Our target was the sensor protein CitS from Halalkalibacterium halodurans: AQTHEFSNKLNTISGFLQLGKIDEAVDFIQKERKIQQEWIHFFIERVNDPTVSAVLLGKISQAQELGIDVDIDPSSQLLTPLQERQQELLVTMIGNLLENAFDALLASGIENKKIYISFTDMGDDFIFEVEDNGPGIPPQLMESIFEEGFSTKEGTHRGFGLALVKKAVHELGGAIFLEEGELGGACFVLTIPKHE

We started from this antibody Fv, numbered sequentially along each chain: VH: EVQLVESGGGLVQPGGSLRLSCAASGFTFSSYAIHWVRQAPGKGLEWVARISWSGGYTRYADSVKGRFTISADTSKNTAYLQMNSLRAEDTAVYYCARGGFRYPLDYWGQGTLVTVSS VL: DIQMTQSPSSLSASVGDRVTITCRASQSIYSYVAWYQQKPGKAPKLLIYAASSLQSGVPSRFSGSRSGTDFTLTISSLQPEDFATYYCQQYYSWPLTFGQGTKVEIK

Every structure and effect here was computed rather than measured, with effects resting on a prediction model's rating of the interface.

## Design 1: Heavy CDR2 aromatics

We began with heavy W53Y/Y57W, in an antibody with no reliable pose to read contacts from. With these edits applied, predicted binding stayed just as poor. Trading aromatics settled no pose, so the start remained our baseline.

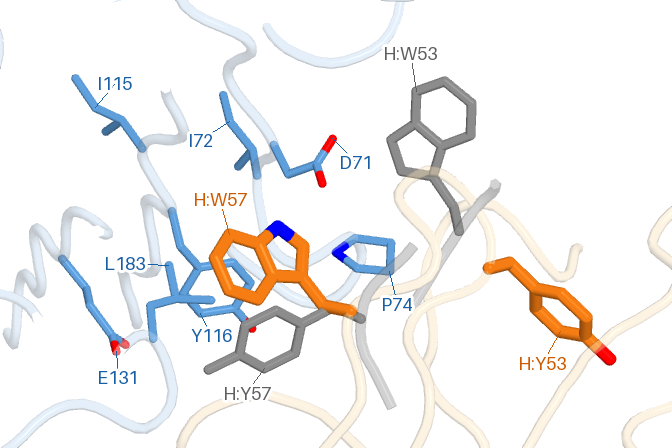
Heavy W53Y/Y57W, old side chains gray and new ones orange, with target residues including D71, P74 and Y116 in blue. In every panel, a dashed line is a polar contact in that particular model; the text follows the consensus of the predictions, so the two can differ.

## Design 2: Heavy CDR1 and CDR3

Next came heavy S31N/Y103W/L105F, again with no known contacts. The substitutions were neutral for predicted affinity. The antibody still could not be placed, and we kept none.

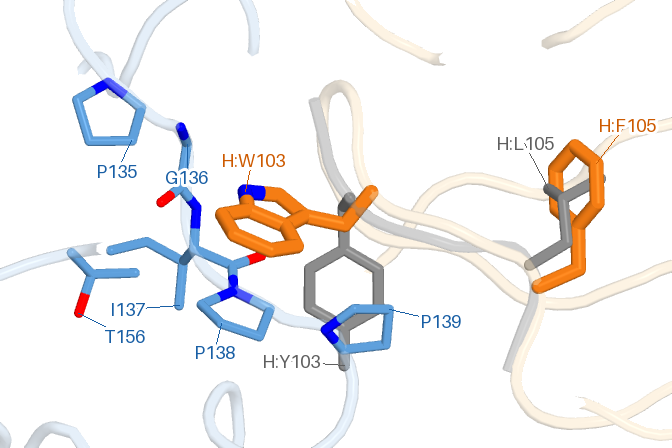
Heavy Y103W/L105F near target P135 to P139, with the old binder overlaid on the new pose.

## Design 3: Heavy 31 and 33

Heavy S31N/A33Y started from the same unplaced antibody. Its modelled binding was far stronger, and it became the baseline.

Now we had a pose. Heavy Y33 lay against target D73 and hydrogen-bonded to it, while heavy N31 grazed target P74 and S75. Tyrosine offers a carboxylate a donor that alanine lacks, a plausible anchor, though A33Y was never tried alone.

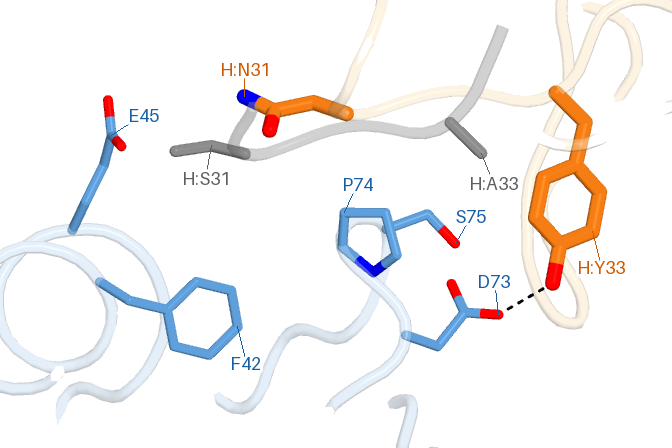
Heavy S31N/A33Y with target D73, P74 and S75.

## Design 4: Heavy 33, 100 and 105

Heavy Y33A/G100S/L105F replaced the partner of target D73, a glycine brushing target S75, and a leucine without lasting contact. With these edits, predicted binding weakened sharply, and the baseline stood. No dependable pose survived, perhaps because the bond to target D73 was gone.

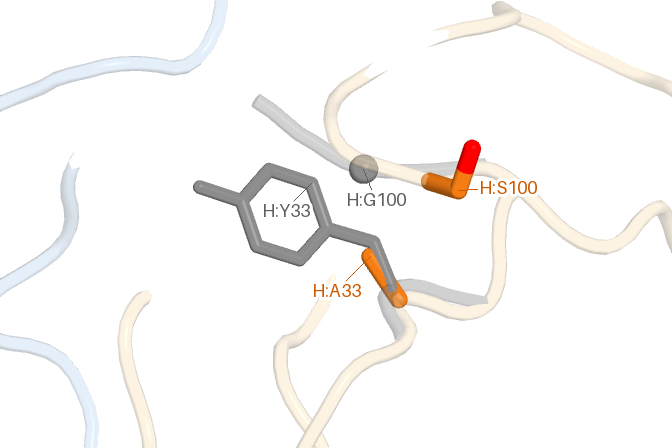
Heavy Y33A/G100S, with the old binder overlaid on the new pose and no target residue near enough to draw.

## Design 5: Heavy 33, 103 and 105

Heavy Y33A/Y103H/L105F repeated two of those edits and replaced a tyrosine resting on target M122. The substitutions probably reduced predicted affinity and were dropped.

None of the new residues held a contact. The pose shifted, heavy R50 lost its salt bridge to target E182, and heavy Y57 left target E182 and L183. We might again suspect heavy Y33A, but both designs also shared heavy L105F.

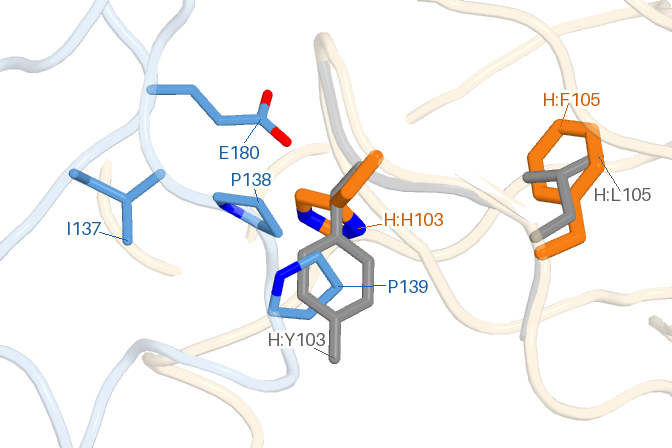
Heavy Y103H/L105F near target I137, P138, P139 and E180, with the old binder overlaid on the new pose.

## Design 6: Edits in both chains

Heavy Y33H/W53P/G55K came with light Q55E. Of the old residues, only heavy Y33 held the target, at D73. This variant's modelled binding was stronger than the baseline's, and all four edits went forward.

Heavy H33 preserved the packing and hydrogen bond, while heavy K55 formed a salt bridge with target D71. The other two made no lasting contact. The new charge pair was an attractive explanation, but nothing isolated it.

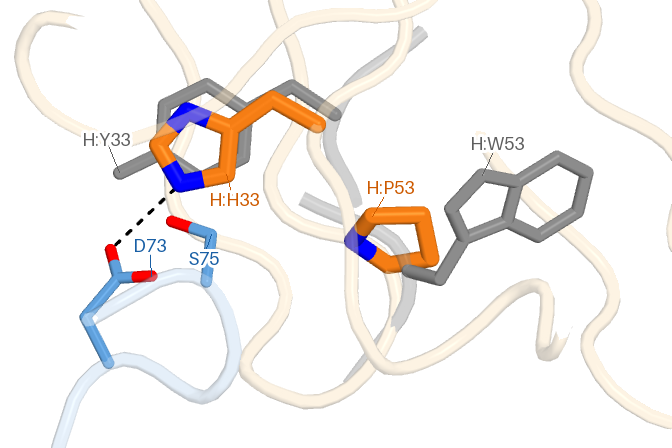
Heavy Y33H/W53P with target D73 and S75.

## Design 7: A hydroxyl at heavy 101

Heavy F101Y changed a ring lying across target S118, F119, T120, I127 and E129, with a backbone hydrogen bond to target S75. With this edit, predicted binding was essentially unchanged, so we kept phenylalanine. Tyrosine gained a hydrogen bond to target E129 but lost I127, perhaps an even trade.

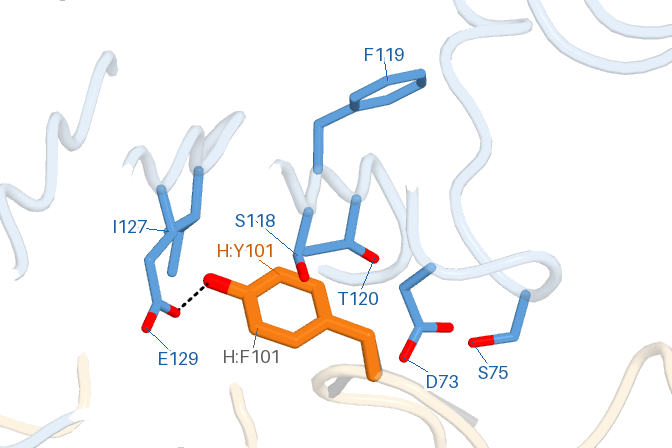
Heavy F101Y with target S118, F119, T120, I127 and E129.

## Design 8: Three tyrosines and an alanine

Heavy Y103W/Y107S joined light A50D/Y91H. Heavy Y103 had touched target M122, light Y91 had bonded to that residue's backbone, and light A50 had touched target G123. Heavy Y107 had no steady partner. The set was neutral for predicted affinity and was left behind.

Heavy W103 added a hydrogen bond to target T120, while light H91 let go of target M122. Light D50 bonded to the backbone of target D124 but brought two negative charges together. Gains and losses may have cancelled.

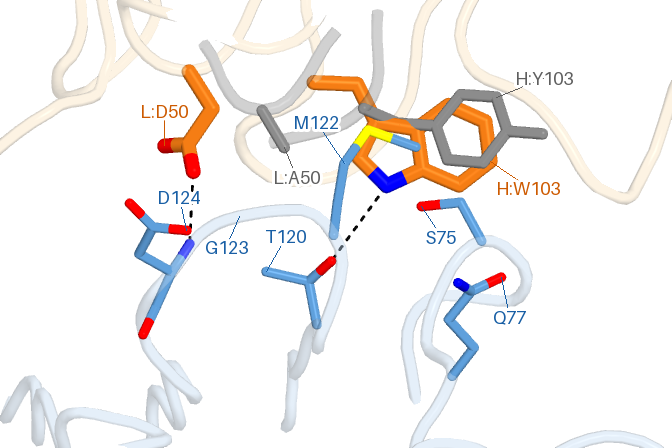
Heavy Y103W and light A50D with target T120, M122, G123 and D124.

## Design 9: Histidine at heavy 55

Heavy K55H replaced the lysine paired with target D71. Modelled binding was on par with the baseline, which stayed. Histidine lay against target D71 and Y116, and heavy S54 reached target P74, so packing apparently could substitute for the salt bridge.

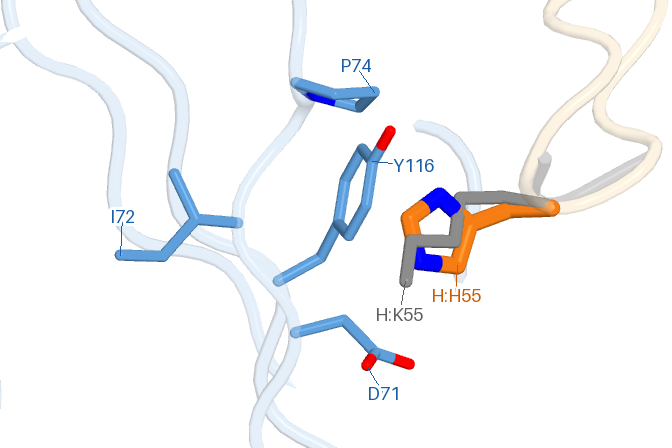
Heavy K55H with target D71, I72, P74 and Y116.

## Design 10: Heavy CDR3 aromatics

Heavy F101Y/Y103W changed both the ring over target S118 to T120 and the ring on target M122. With this pair applied, predicted binding strengthened, giving a new baseline.

Heavy Y101 again bonded to target E129, and heavy W103 spread across target S75, Q77 and M122. The broader ring and extra bond may have worked together, since neither edit's earlier design had improved.

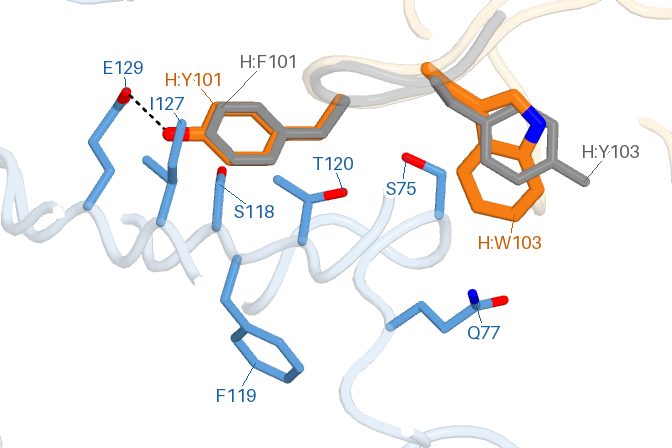
Heavy F101Y/Y103W with target S75, Q77, T120 and E129.

## Design 11: Heavy 31, 55 and 101

Heavy N31D/K55H/Y101F changed residues bonded to target S75, D71 and E129, respectively. The substitutions were neutral for predicted affinity and were not kept.

Heavy D31 retained the backbone bond to target S75, heavy H55 hydrogen-bonded to target D71 and Y116, and heavy F101 regained target I127. In this company, the tyrosine hydroxyl seemed dispensable.

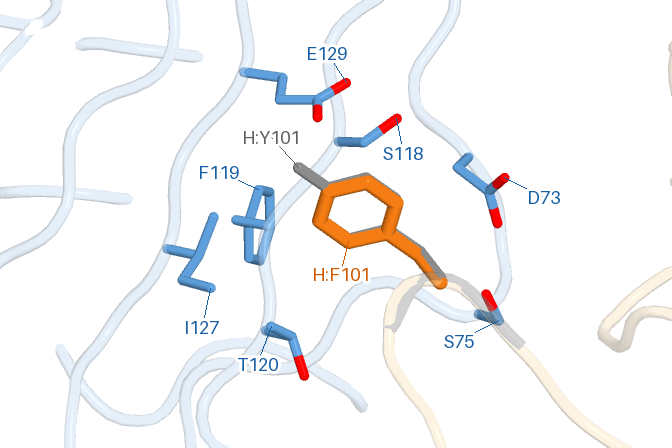
Heavy Y101F with target S118, F119, T120, I127 and E129.

## Design 12: Heavy 107 and light 53

Heavy Y107S and light S53K changed two residues without lasting target contacts. Modelled binding roughly matched the baseline, which stayed.

Light K53 sat near the similarly charged target K194. Elsewhere, light S31 and R66 engaged target D124, while heavy R59 lost its bond to target E180, apparently for no net benefit.

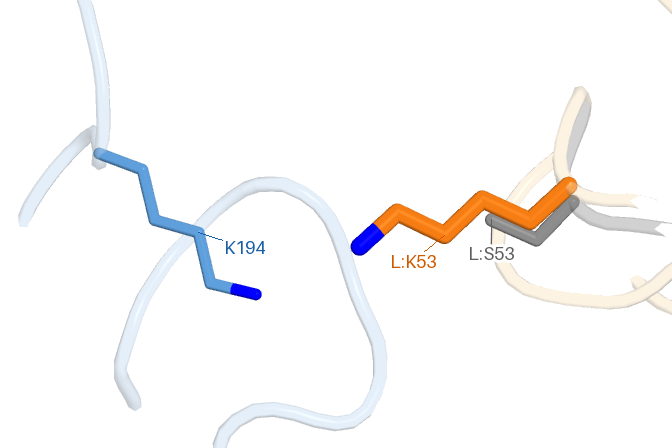
Light S53K with target K194.

## Design 13: Heavy 31 and 55

Heavy N31D/K55H revisited the asparagine on target P74 and S75 and the lysine on target D71, this time retaining heavy Y101. With these edits, predicted binding held level, and so the baseline remained.

Heavy H55 again met target D71 and Y116. Heavy D31 approached the negative target E45 but kept its bond to target S75, presumably because that bond used only backbone atoms.

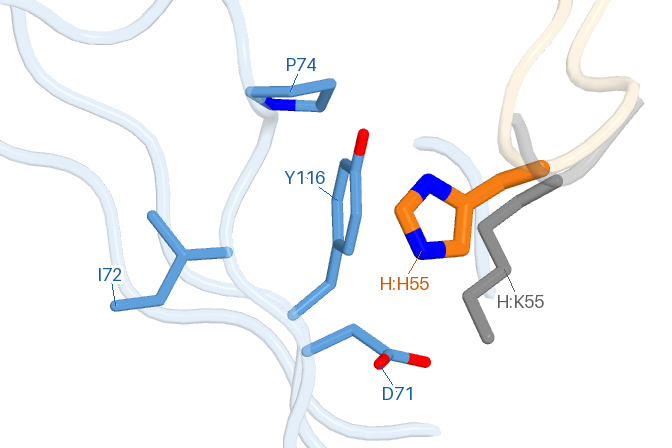
Heavy K55H with target D71, I72, P74 and Y116.

## Design 14: Heavy 55 and light 53

Heavy K55H and light S53K replaced the partner of target D71 and a serine with no steady contact. The pair slightly enhanced predicted affinity and became the baseline.

Heavy H55 rested on target D71 and Y116, hydrogen-bonding to the latter, and heavy Y101 picked up target I127. Light K53 again neared target K194. Similar contacts had appeared in neutral designs, so they did not really explain this small gain.

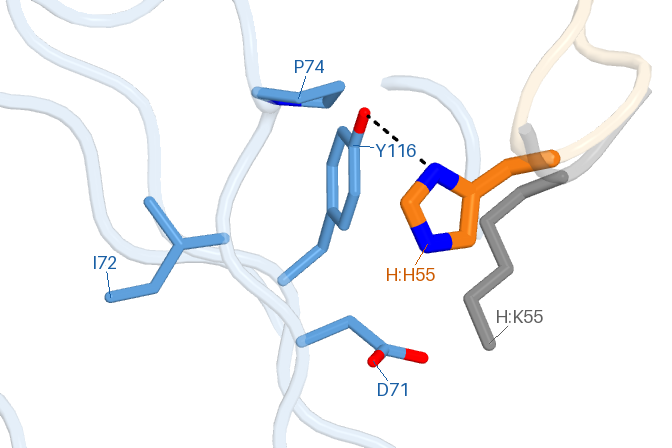
Heavy K55H beside target D71, I72, P74 and Y116.

## Design 15: Histidine at light 91

Light Y91H replaced the tyrosine bonded to the backbone of target M122. Modelled binding was comparable to the baseline's, and tyrosine stayed.

The shorter histidine only grazed target M122, and the bonds from heavy N31 and H55 disappeared. New contacts, including a bond from light Y32 to target G123, may have compensated.

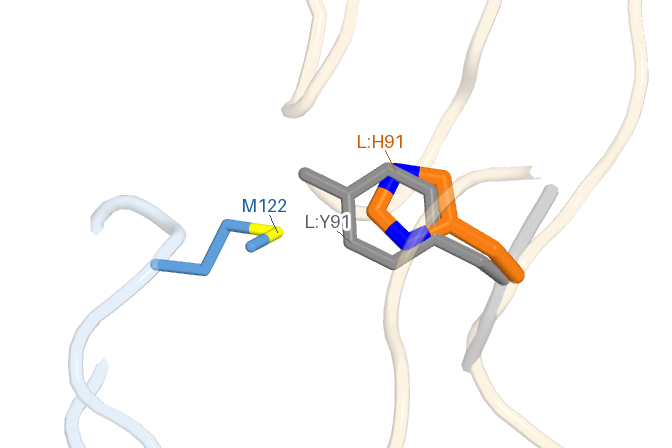
Light Y91H with target M122.

## Design 16: Both CDR1 loops

Heavy N31Y came with light Y32K. The asparagine had shared a backbone bond with target S75. The tyrosine had covered target T120, M122, G123 and I127 and bonded to the backbone of D125. With these edits, predicted binding weakened drastically, and both were discarded.

No reliable pose remained. Lysine would probably cover that patch poorly, but a bulky ring at heavy 31 could also have been responsible.

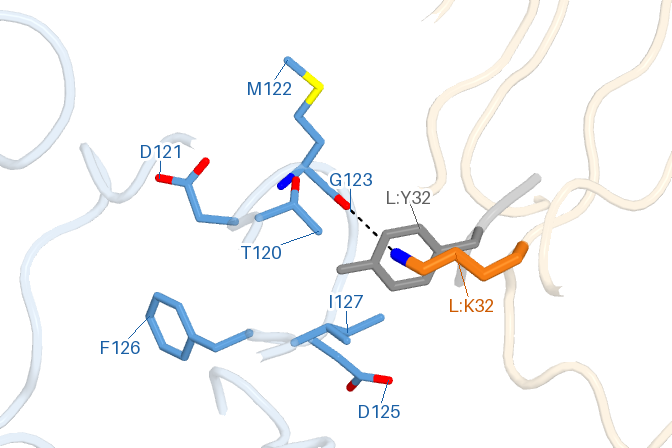
Light Y32K with target T120, M122, G123, D125 and I127.

## Design 17: Heavy 107 and light 91

Heavy Y107S and light Y91H replaced one tyrosine without a steady partner and another bonded to target M122. The substitutions were neutral for predicted affinity, leaving the baseline in place. Contacts rearranged much as with light Y91H alone, suggesting that heavy 107 mattered little.

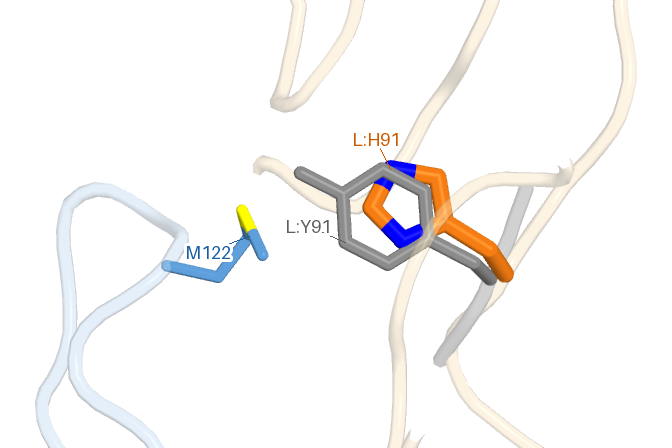
Light Y91H beside target M122.

## What the predictions favored

Our best overall was design 14, predicted to bind far better than the start. It carried heavy S31N/A33H/W53P/G55H/F101Y/Y103W and light S53K/Q55E.

Its sequence was: VH: EVQLVESGGGLVQPGGSLRLSCAASGFTFSNYHIHWVRQAPGKGLEWVARISPSHGYTRYADSVKGRFTISADTSKNTAYLQMNSLRAEDTAVYYCARGGYRWPLDYWGQGTLVTVSS VL: DIQMTQSPSSLSASVGDRVTITCRASQSIYSYVAWYQQKPGKAPKLLIYAASKLESGVPSRFSGSRSGTDFTLTISSLQPEDFATYYCQQYYSWPLTFGQGTKVEIK

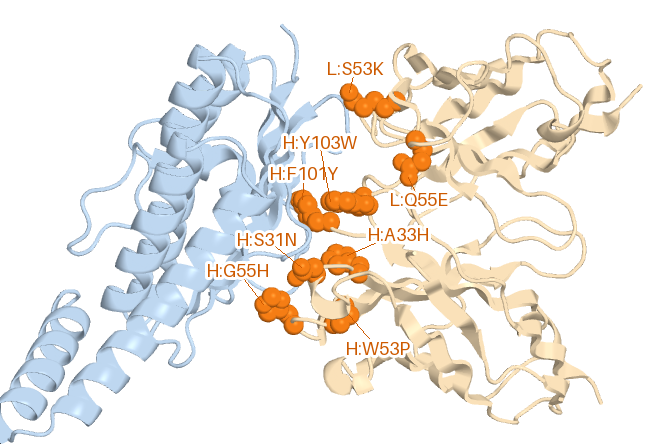
The whole final complex, with the target pale blue, the binder pale orange and side chains that differ from the start as orange spheres.

So what did CitS want? The predictions favored a hydrogen-bonding ring, tyrosine or histidine, at heavy 33 against target D73. At heavy 55, they accepted lysine pairing with target D71 or histidine spanning D71 and Y116.

They also favored aromatic cover: phenylalanine or tyrosine at heavy 101 over target S118 to T120, tryptophan at heavy 103 on target Q77 and M122, and tyrosine at light 32 around target M122 and I127. Arginines met the target's acids, with heavy R50 and R59 at target E182 and heavy R102 at target E129 and E179, although no edit tested them.

Heavy 107 and light 91 tolerated the replacements tried. The things to avoid, each seen only in combination, were alanine at heavy 33 with phenylalanine at heavy 105, and tyrosine at heavy 31 with lysine at light 32.